The target was a YlbF family regulator from Lactuca: MKPAEMESIIHMLIGQAEEELDALTKLENDYYFNQEMKNEVLENMSCRPKYTNYLDMKEVINKSTYVASKRIMAIYSLKKETETTIQELRKLLKTLPEDDQPYME

The starting design was a 64-residue minibinder: MSDDDDDDDEEIRRALSKALDHIYAEIKESGGDDRAILRIILKAFKDLSETYDHDFVILFFLLL

Predicted starting complex, target first:
Amino acid sequence: MKPAEMESIIHMLIGQAEEELDALTKLENDYYFNQEMKNEVLENMSCRPKYTNYLDMKEVINKSTYVASKRIMAIYSLKKETETTIQELRKLLKTLPEDDQPYME
Amino acid sequence: MSDDDDDDDEEIRRALSKALDHIYAEIKESGGDDRAILRIILKAFKDLSETYDHDFVILFFLLL
Repeated sequence: MKPAEMESIIHMLIGQAEEELDALTKLENDYYFNQEMKNEVLENMSCRPKYTNYLDMKEVINKSTYVASKRIMAIYSLKKETETTIQELRKLLKTLPEDDQPYME
Repeated sequence: MSDDDDDDDEEIRRALSKALDHIYAEIKESGGDDRAILRIILKAFKDLSETYDHDFVILFFLLL
């Protein structure tokens, strides 16, 4: 494979990884929005005492906390992996042989 | 005679608990694979959006 062809492929892979990183950042922002709204919903639920079955709500909160934790941990882990991939691809790009000038020297 | 408020809240709570049980079990079975975890959650959100109205989906996301 010629160096110019490899360079084009590496740029394409960097672009795909940057799109993945943007998508993961949007998922992260969705998570933070959900957590902010969760606090508002829980505060408003305290104004409805006839629905305060503590055991049922505690189990739902515990499971949702577990799922939310796995969600955000997976997002952070994939973001770190994607950032590392971009960094490695940029390093690889710098190691490619440059195309020579059209003229001999 | 049932109170609409009480019946609706119980149905929502039961539906949320059921949905969380499925997601919780699938995440545990994934063995910690980060891409699988995100697929499980996004698929669950998509499936809930097709089955339930906007208000239920909002409540479910707020629990996640």

The site centred on a target helix running through Val60, Lys63, Tyr66, Val67, Ala74 and Leu78. The binder's first two helices lay against it, while its third reached target Asn34 through Val41. All structures and outcomes were computed at the binding interface, and none was measured. Each candidate was compared with the working design, initially the starting sequence.

With aspartate 21 to glutamate and isoleucine 23 to valine introduced, predicted affinity fell sharply. In helix 1, Asp21 had formed a salt bridge with target Lys63, and Ile23 had touched target Val67. No reliable complex emerged, so any harm from the longer acid or shorter hydrophobe remained conjecture.

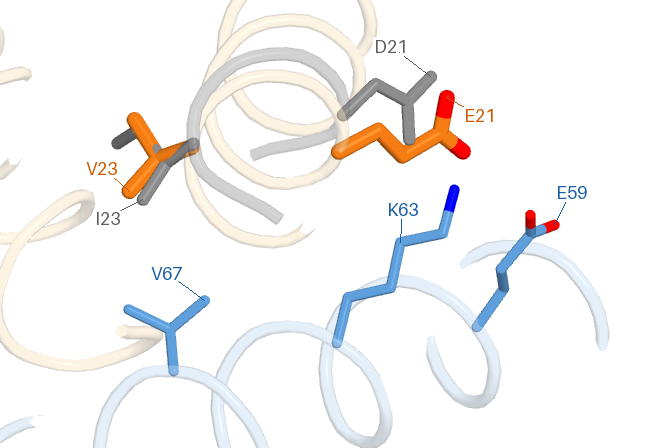
Aspartate 21 to glutamate and isoleucine 23 to valine, overlaid on the earlier pose near target Glu59, Lys63 and Val67, with old side chains gray, new ones orange and target residues blue. These views use one predicted model apiece and draw its polar contacts as dashes; the text goes by what most predictions agree on, which may be fewer bonds.

Isoleucine 27 to valine with leucine 63 to tyrosine was a major setback for predicted binding. Ile27 in helix 1 had met target Tyr66, Val67 and Lys70, and Leu63 in helix 3 had met target Val60. The placement became uncertain, possibly through underfilling one position or crowding the other.

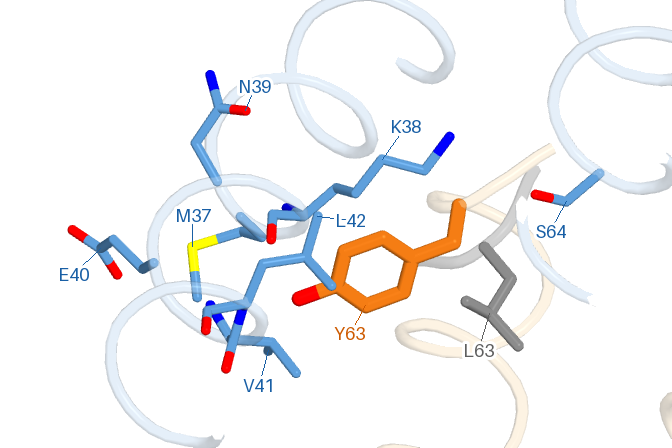
Leucine 63 to tyrosine, overlaid on the earlier pose near target Lys38, Val41 and Ser64.

Tyrosine 24 to tryptophan with lysine 28 to alanine was predicted to weaken binding greatly. Both helix 1 residues had leaned on target Tyr66, and Tyr24 also on target Lys63. No dependable pose remained to show whether the larger ring fitted.

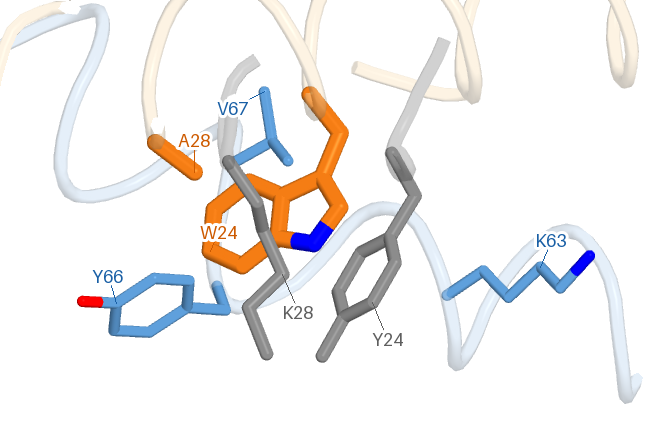
Tyrosine 24 to tryptophan and lysine 28 to alanine, with target Lys63, Tyr66 and Val67.

With aspartate 9 to leucine and lysine 28 to phenylalanine in helix 1, modelled affinity fell. Leu9 reached target Tyr51, whereas Asp9 had lacked a steady partner, but Phe28 lost target Tyr66. Placing one aromatic near another did not ensure packing.

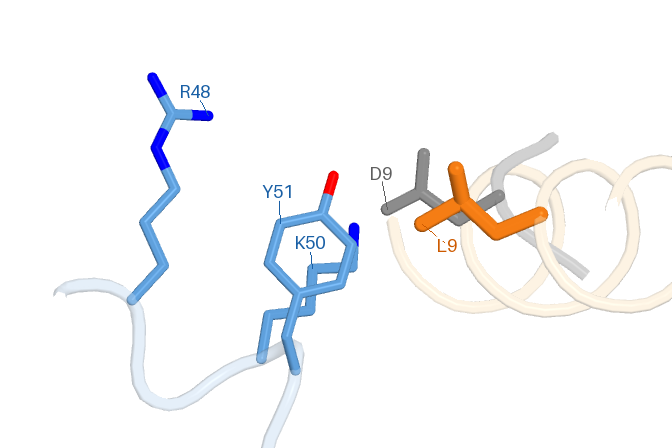
Aspartate 9 to leucine, with target Arg48, Lys50 and Tyr51.

Leucine 63 to aspartate with leucine 64 to isoleucine was a severe setback for computed binding. These C-terminal leucines had covered target Val60 and Val67, respectively. The complex was unresolved, but a charge beside nonpolar Val60 may have been costly.

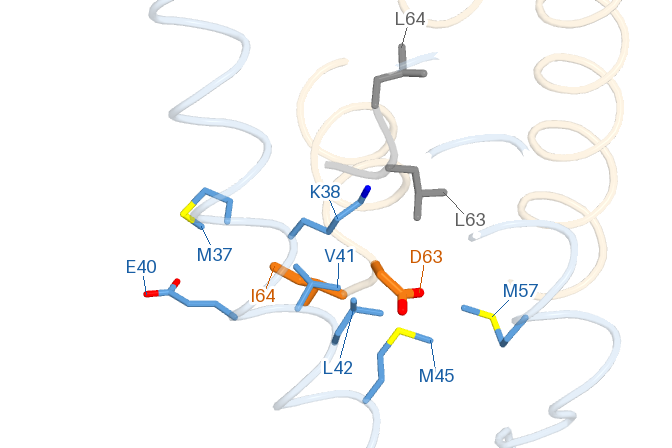
Leucine 63 to aspartate and leucine 64 to isoleucine, overlaid on the earlier pose near target Met37, Lys38 and Val41.

Arginine 35 to tyrosine with phenylalanine 61 to alanine was predicted to weaken binding substantially, and no credible pose emerged. Arg35 in helix 2 had paired with target Glu20, a salt bridge tyrosine could not make. In helix 3, alanine removed the ring that had rested on target Asn34.

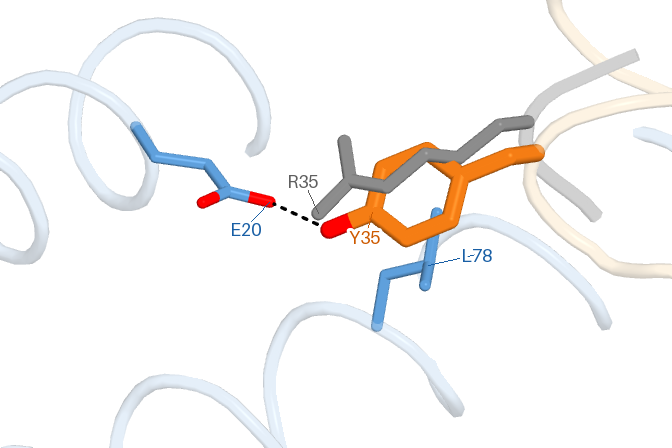
Arginine 35 to tyrosine, with target Glu20 and Leu78.

With aspartate 9 to proline and aspartate 34 to serine, predicted affinity declined. Ser34 in helix 2 preserved the packing on target Ala74 and Leu78 and the hydrogen bond to target Ser77. Pro9 gained target Asn53, and helix 1 contacts shifted toward the binder's N-terminus. Proline may have distorted that helix, though the contacts gave no clear cause.

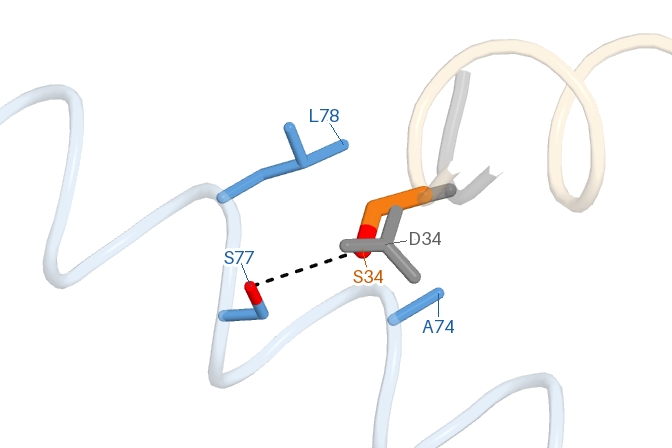
Aspartate 34 to serine, with target Ala74, Ser77 and Leu78.

Aspartate 6 to alanine, arginine 35 to glutamate, leucine 38 to isoleucine and leucine 64 to tyrosine together were a large setback for predicted binding. Asp6 had lacked a stable partner, while Leu38 in helix 2 had contacted target Ala74, Ile75 and Leu78, and Leu64 target Val67. The pose was unreliable, but repulsion between Glu35 and target Glu20 was a plausible contributor.

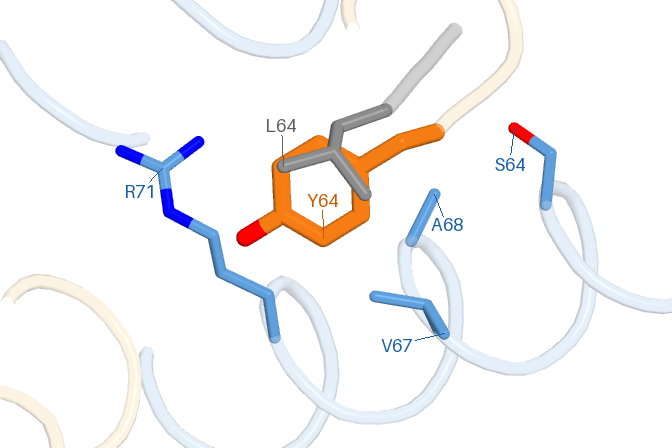
Leucine 64 to tyrosine, with target Ser64, Val67, Ala68 and Arg71.

Arginine 13 to leucine, leucine 20 to tyrosine, isoleucine 27 to leucine and aspartate 34 to methionine were together predicted to leave binding essentially unchanged. In helix 1, Leu13 settled against target Asn53, Asp56, Met57 and Val60, and Tyr20 extended its position's reach to target Lys63 and Val67. However, Leu27 lost target Tyr66, and Met34 lost target Leu78 and the Ser77 hydrogen bond. Gains and losses apparently cancelled, and the working design was retained.

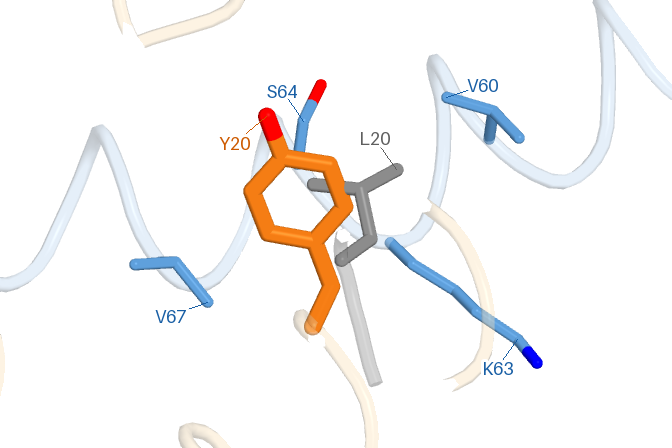
Leucine 20 to tyrosine, with target Val60, Lys63, Ser64 and Val67.

With leucine 20 to threonine and leucine 63 to glutamine, computed affinity dropped steeply. Both leucines had shielded target Val60. The arrangement was uncertain, but polar replacements probably suited that nonpolar surface poorly.

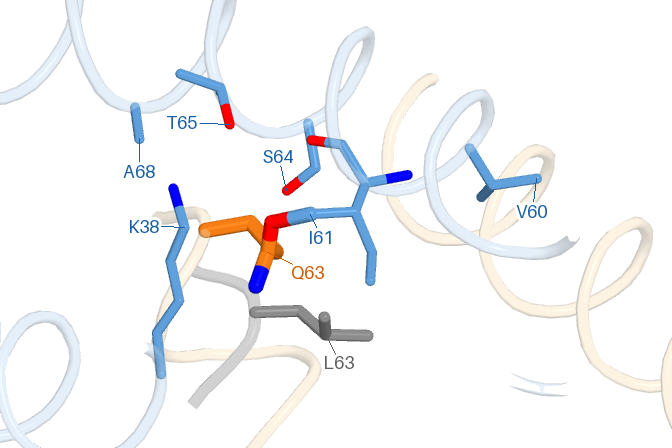
Leucine 63 to glutamine, with target Lys38, Val60 and Ser64.

Isoleucine 37 to tyrosine with isoleucine 41 to tyrosine was a major setback for modelled binding. In helix 2, Ile37 had fitted against target Lys70 and Ala74, and Ile41 against target Val67 and Arg71. No convincing complex formed, perhaps because the rings were too bulky between the helices.

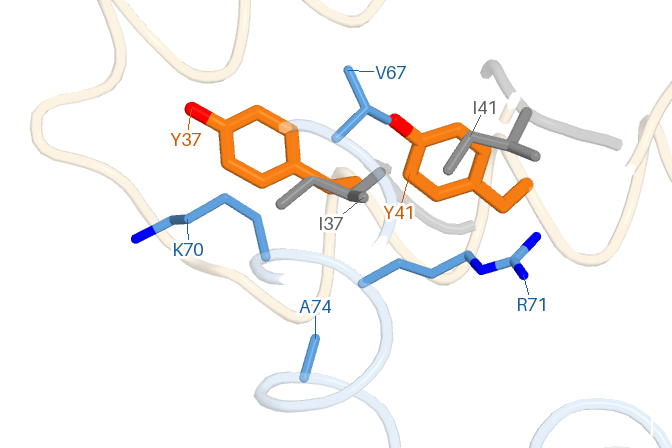
Isoleucines 37 and 41 to tyrosine, with target Val67, Lys70, Arg71 and Ala74.

Aspartate 21 to asparagine with arginine 35 to lysine was predicted to weaken binding. Asn21 exchanged the salt bridge to target Lys63 for a hydrogen bond. Lys35 still touched target Leu78 but no longer paired with target Glu20. The lost ion pairs offered a likely explanation, and retaining positive charge at 35 had not preserved its bridge.

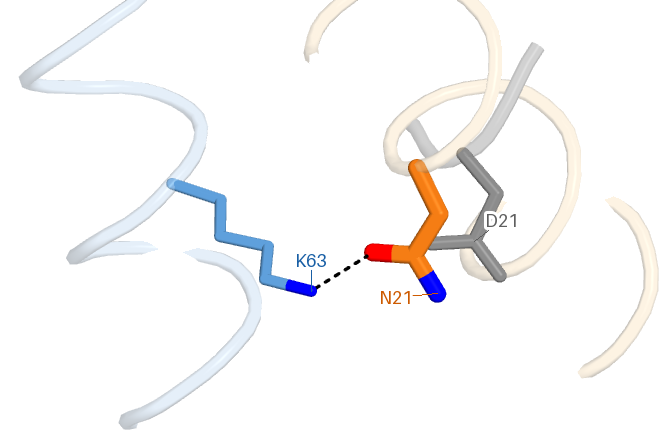
Aspartate 21 to asparagine, with target Lys63.

With leucine 20 to glutamine and isoleucine 23 to glutamate, predicted affinity fell heavily, leaving no trustworthy pose. The original residues had covered target Val60, Ser64 and Val67, where burying an amide and an acid was presumably unfavorable.

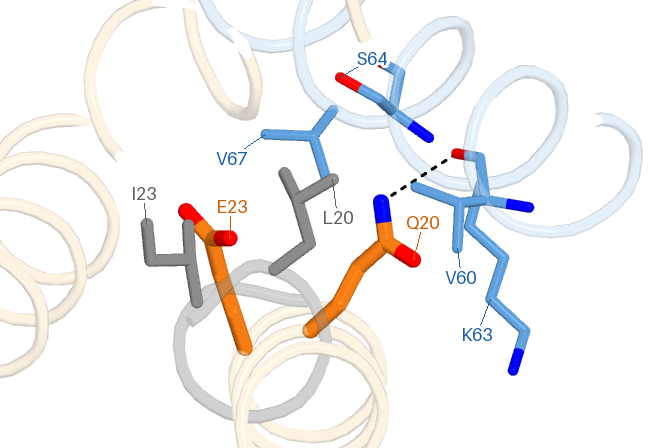
Leucine 20 to glutamine and isoleucine 23 to glutamate, with target Val60, Lys63, Ser64 and Val67.

Aspartate 9 to histidine, aspartate 21 to asparagine, isoleucine 27 to leucine and leucine 64 to tyrosine together were a severe setback for predicted binding. The complex could not be placed reliably. Asn21 and Leu27 had each appeared in well-defined complexes, so suspicion fell on His9, on Tyr64 crowding target Val67, or on the combination.

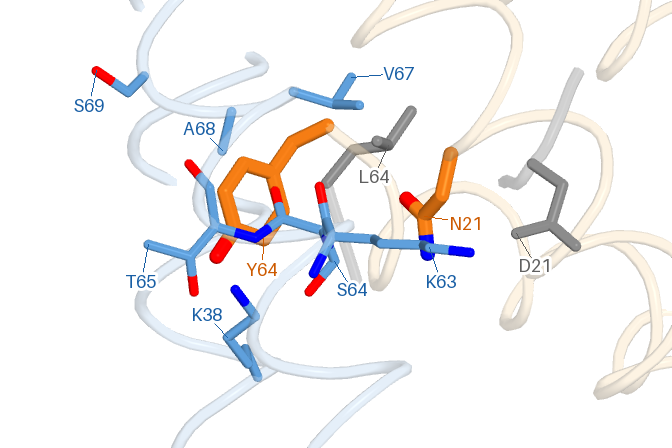
Leucine 64 to tyrosine and aspartate 21 to asparagine, overlaid on the earlier pose near target Lys63, Ser64 and Val67.

Glutamate 10 to alanine with arginine 13 to valine was predicted to strengthen binding. In helix 1, position 10 remained without a steady partner, while Val13 packed against target Asp56, where arginine had only grazed target Met57. Binder Leu16 gained target Val60, and Ser17 hydrogen-bonded to target Lys63. Smaller side chains may have let this segment sit closer, outweighing losses such as binder Lys28's contact with target Tyr66. This candidate became the working design.

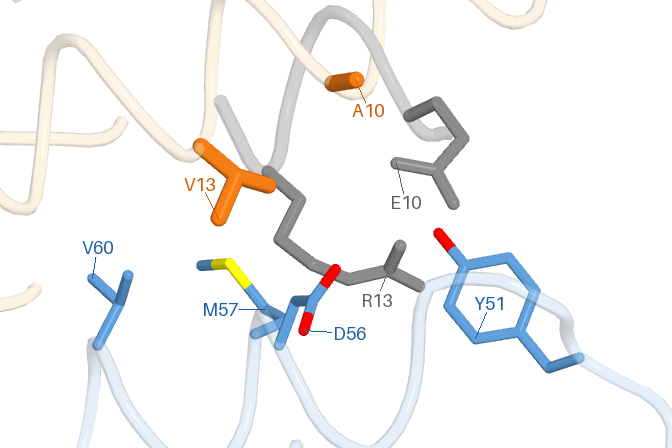
Arginine 13 to valine and glutamate 10 to alanine, with target Tyr51, Asp56, Met57 and Val60.

With aspartate 34 to proline and leucine 64 to threonine, modelled affinity rose. Pro34 lay against target Ala74, Ser77 and Leu78 without the former hydrogen bond. Thr64 kept target Val67 but lost Ala68 and a backbone bond to Arg71. Elsewhere, binder Ile27 regained target Val67, and Leu63 met target Lys38. The contacts did not clearly explain the gain, although proline often suits a helix's first turn, as here. Both mutations were carried forward.

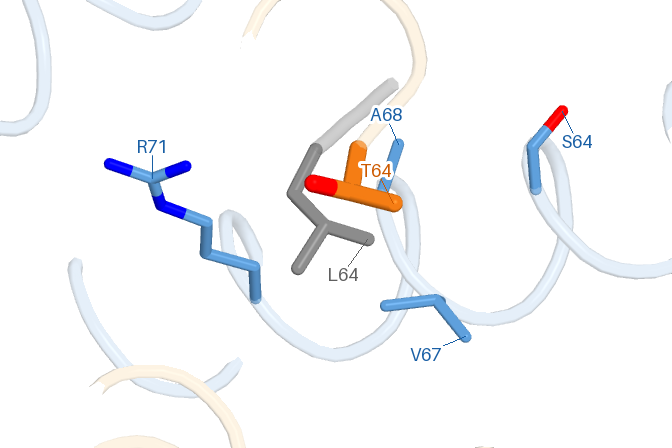
Leucine 64 to threonine, with target Ser64, Val67, Ala68 and Arg71.

Serine 17 to leucine, isoleucine 23 to leucine, phenylalanine 61 to methionine and leucine 62 to isoleucine together improved predicted binding. Leu17 packed along target Asp56, Glu59 and Val60, where serine had made little contact, and Leu23 kept target Val67. In helix 3, Met61 gave up the ring's packing but kept a backbone bond to target Asn34, while position 62 moved from Asn34 to target Met37, Lys38 and Val41. Broader nonpolar coverage probably helped, and all four mutations entered the working design.

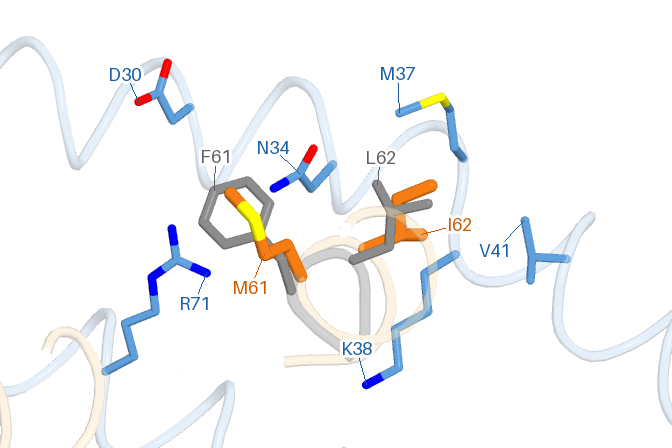
Leucine 62 to isoleucine and phenylalanine 61 to methionine, with target Asn34, Met37, Lys38 and Val41.

Aspartate 3 to methionine, isoleucine 37 to tyrosine, leucine 42 to tyrosine and isoleucine 62 to alanine were together predicted to weaken binding greatly, and the pose became doubtful. Asp3, in the N-terminal loop, had lacked a partner. Tyrosines may have crowded helix 2 against target Lys70, Ala74 and Leu27, while alanine probably uncovered target Met37 and Val41.

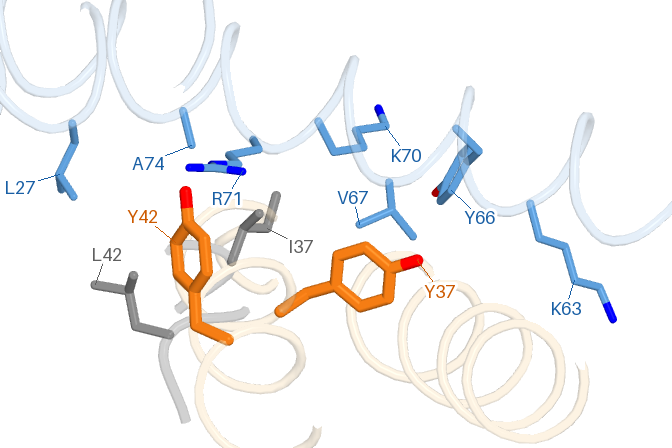
Isoleucine 37 and leucine 42 to tyrosine, overlaid on the earlier pose near target Leu27, Lys70 and Ala74.

With leucine 16 to phenylalanine and leucine 59 to phenylalanine, computed affinity fell sharply. These leucines, in helices 1 and 3, had only skimmed the target around Met45. Such light contacts did not explain the loss of a reliable pose, though the rings may have disturbed the binder's own packing.

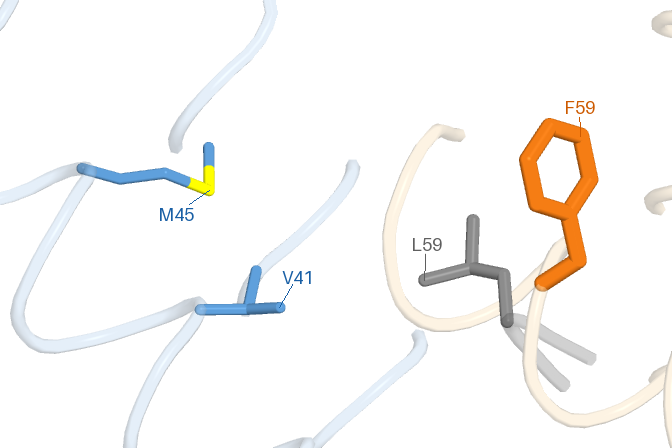
Leucine 59 to phenylalanine, with target Val41 and Met45.

The best design combined Ala10, Val13, Leu17, Leu23, Pro34, Met61, Ile62 and Thr64, and was predicted to bind far better than the start, with a confidently modelled interface: MSDDDDDDDAEIVRALLKALDHLYAEIKESGGDPRAILRIILKAFKDLSETYDHDFVILFMILT

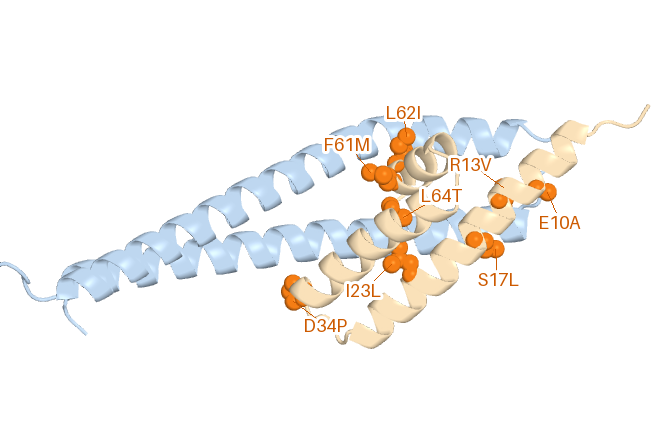
The final complex, with the target pale blue, the binder pale orange and side chains differing from the start as orange spheres.

Overall, the predictions favored a continuous nonpolar face along the target helix from Asp56 to Leu78. Binder positions 13, 17, 20, 23, 27, 37, 38 and 41 supplied it with valine, leucine or isoleucine, supported by Tyr24 against target Lys63 and Tyr66, and Pro34 near target Ala74. Binder Leu42 covered target Leu27, while Ile62 and Leu63 met the target segment from Met37 to Leu42, followed by a compact Thr64. Complementary charges flanked this face: binder Asp9 with target Arg48, Asp21 with target Lys63, and Arg35 with target Glu20 and Glu81.

The predictions disfavored polar residues at binder positions 20, 23 and 63, replacement of Asp21 or Arg35, and aromatic substitutions at 16, 37, 41, 42, 59, 63 and 64, although tyrosine was accommodated at 20. Because every candidate combined mutations, these preferences remained inferences about individual positions.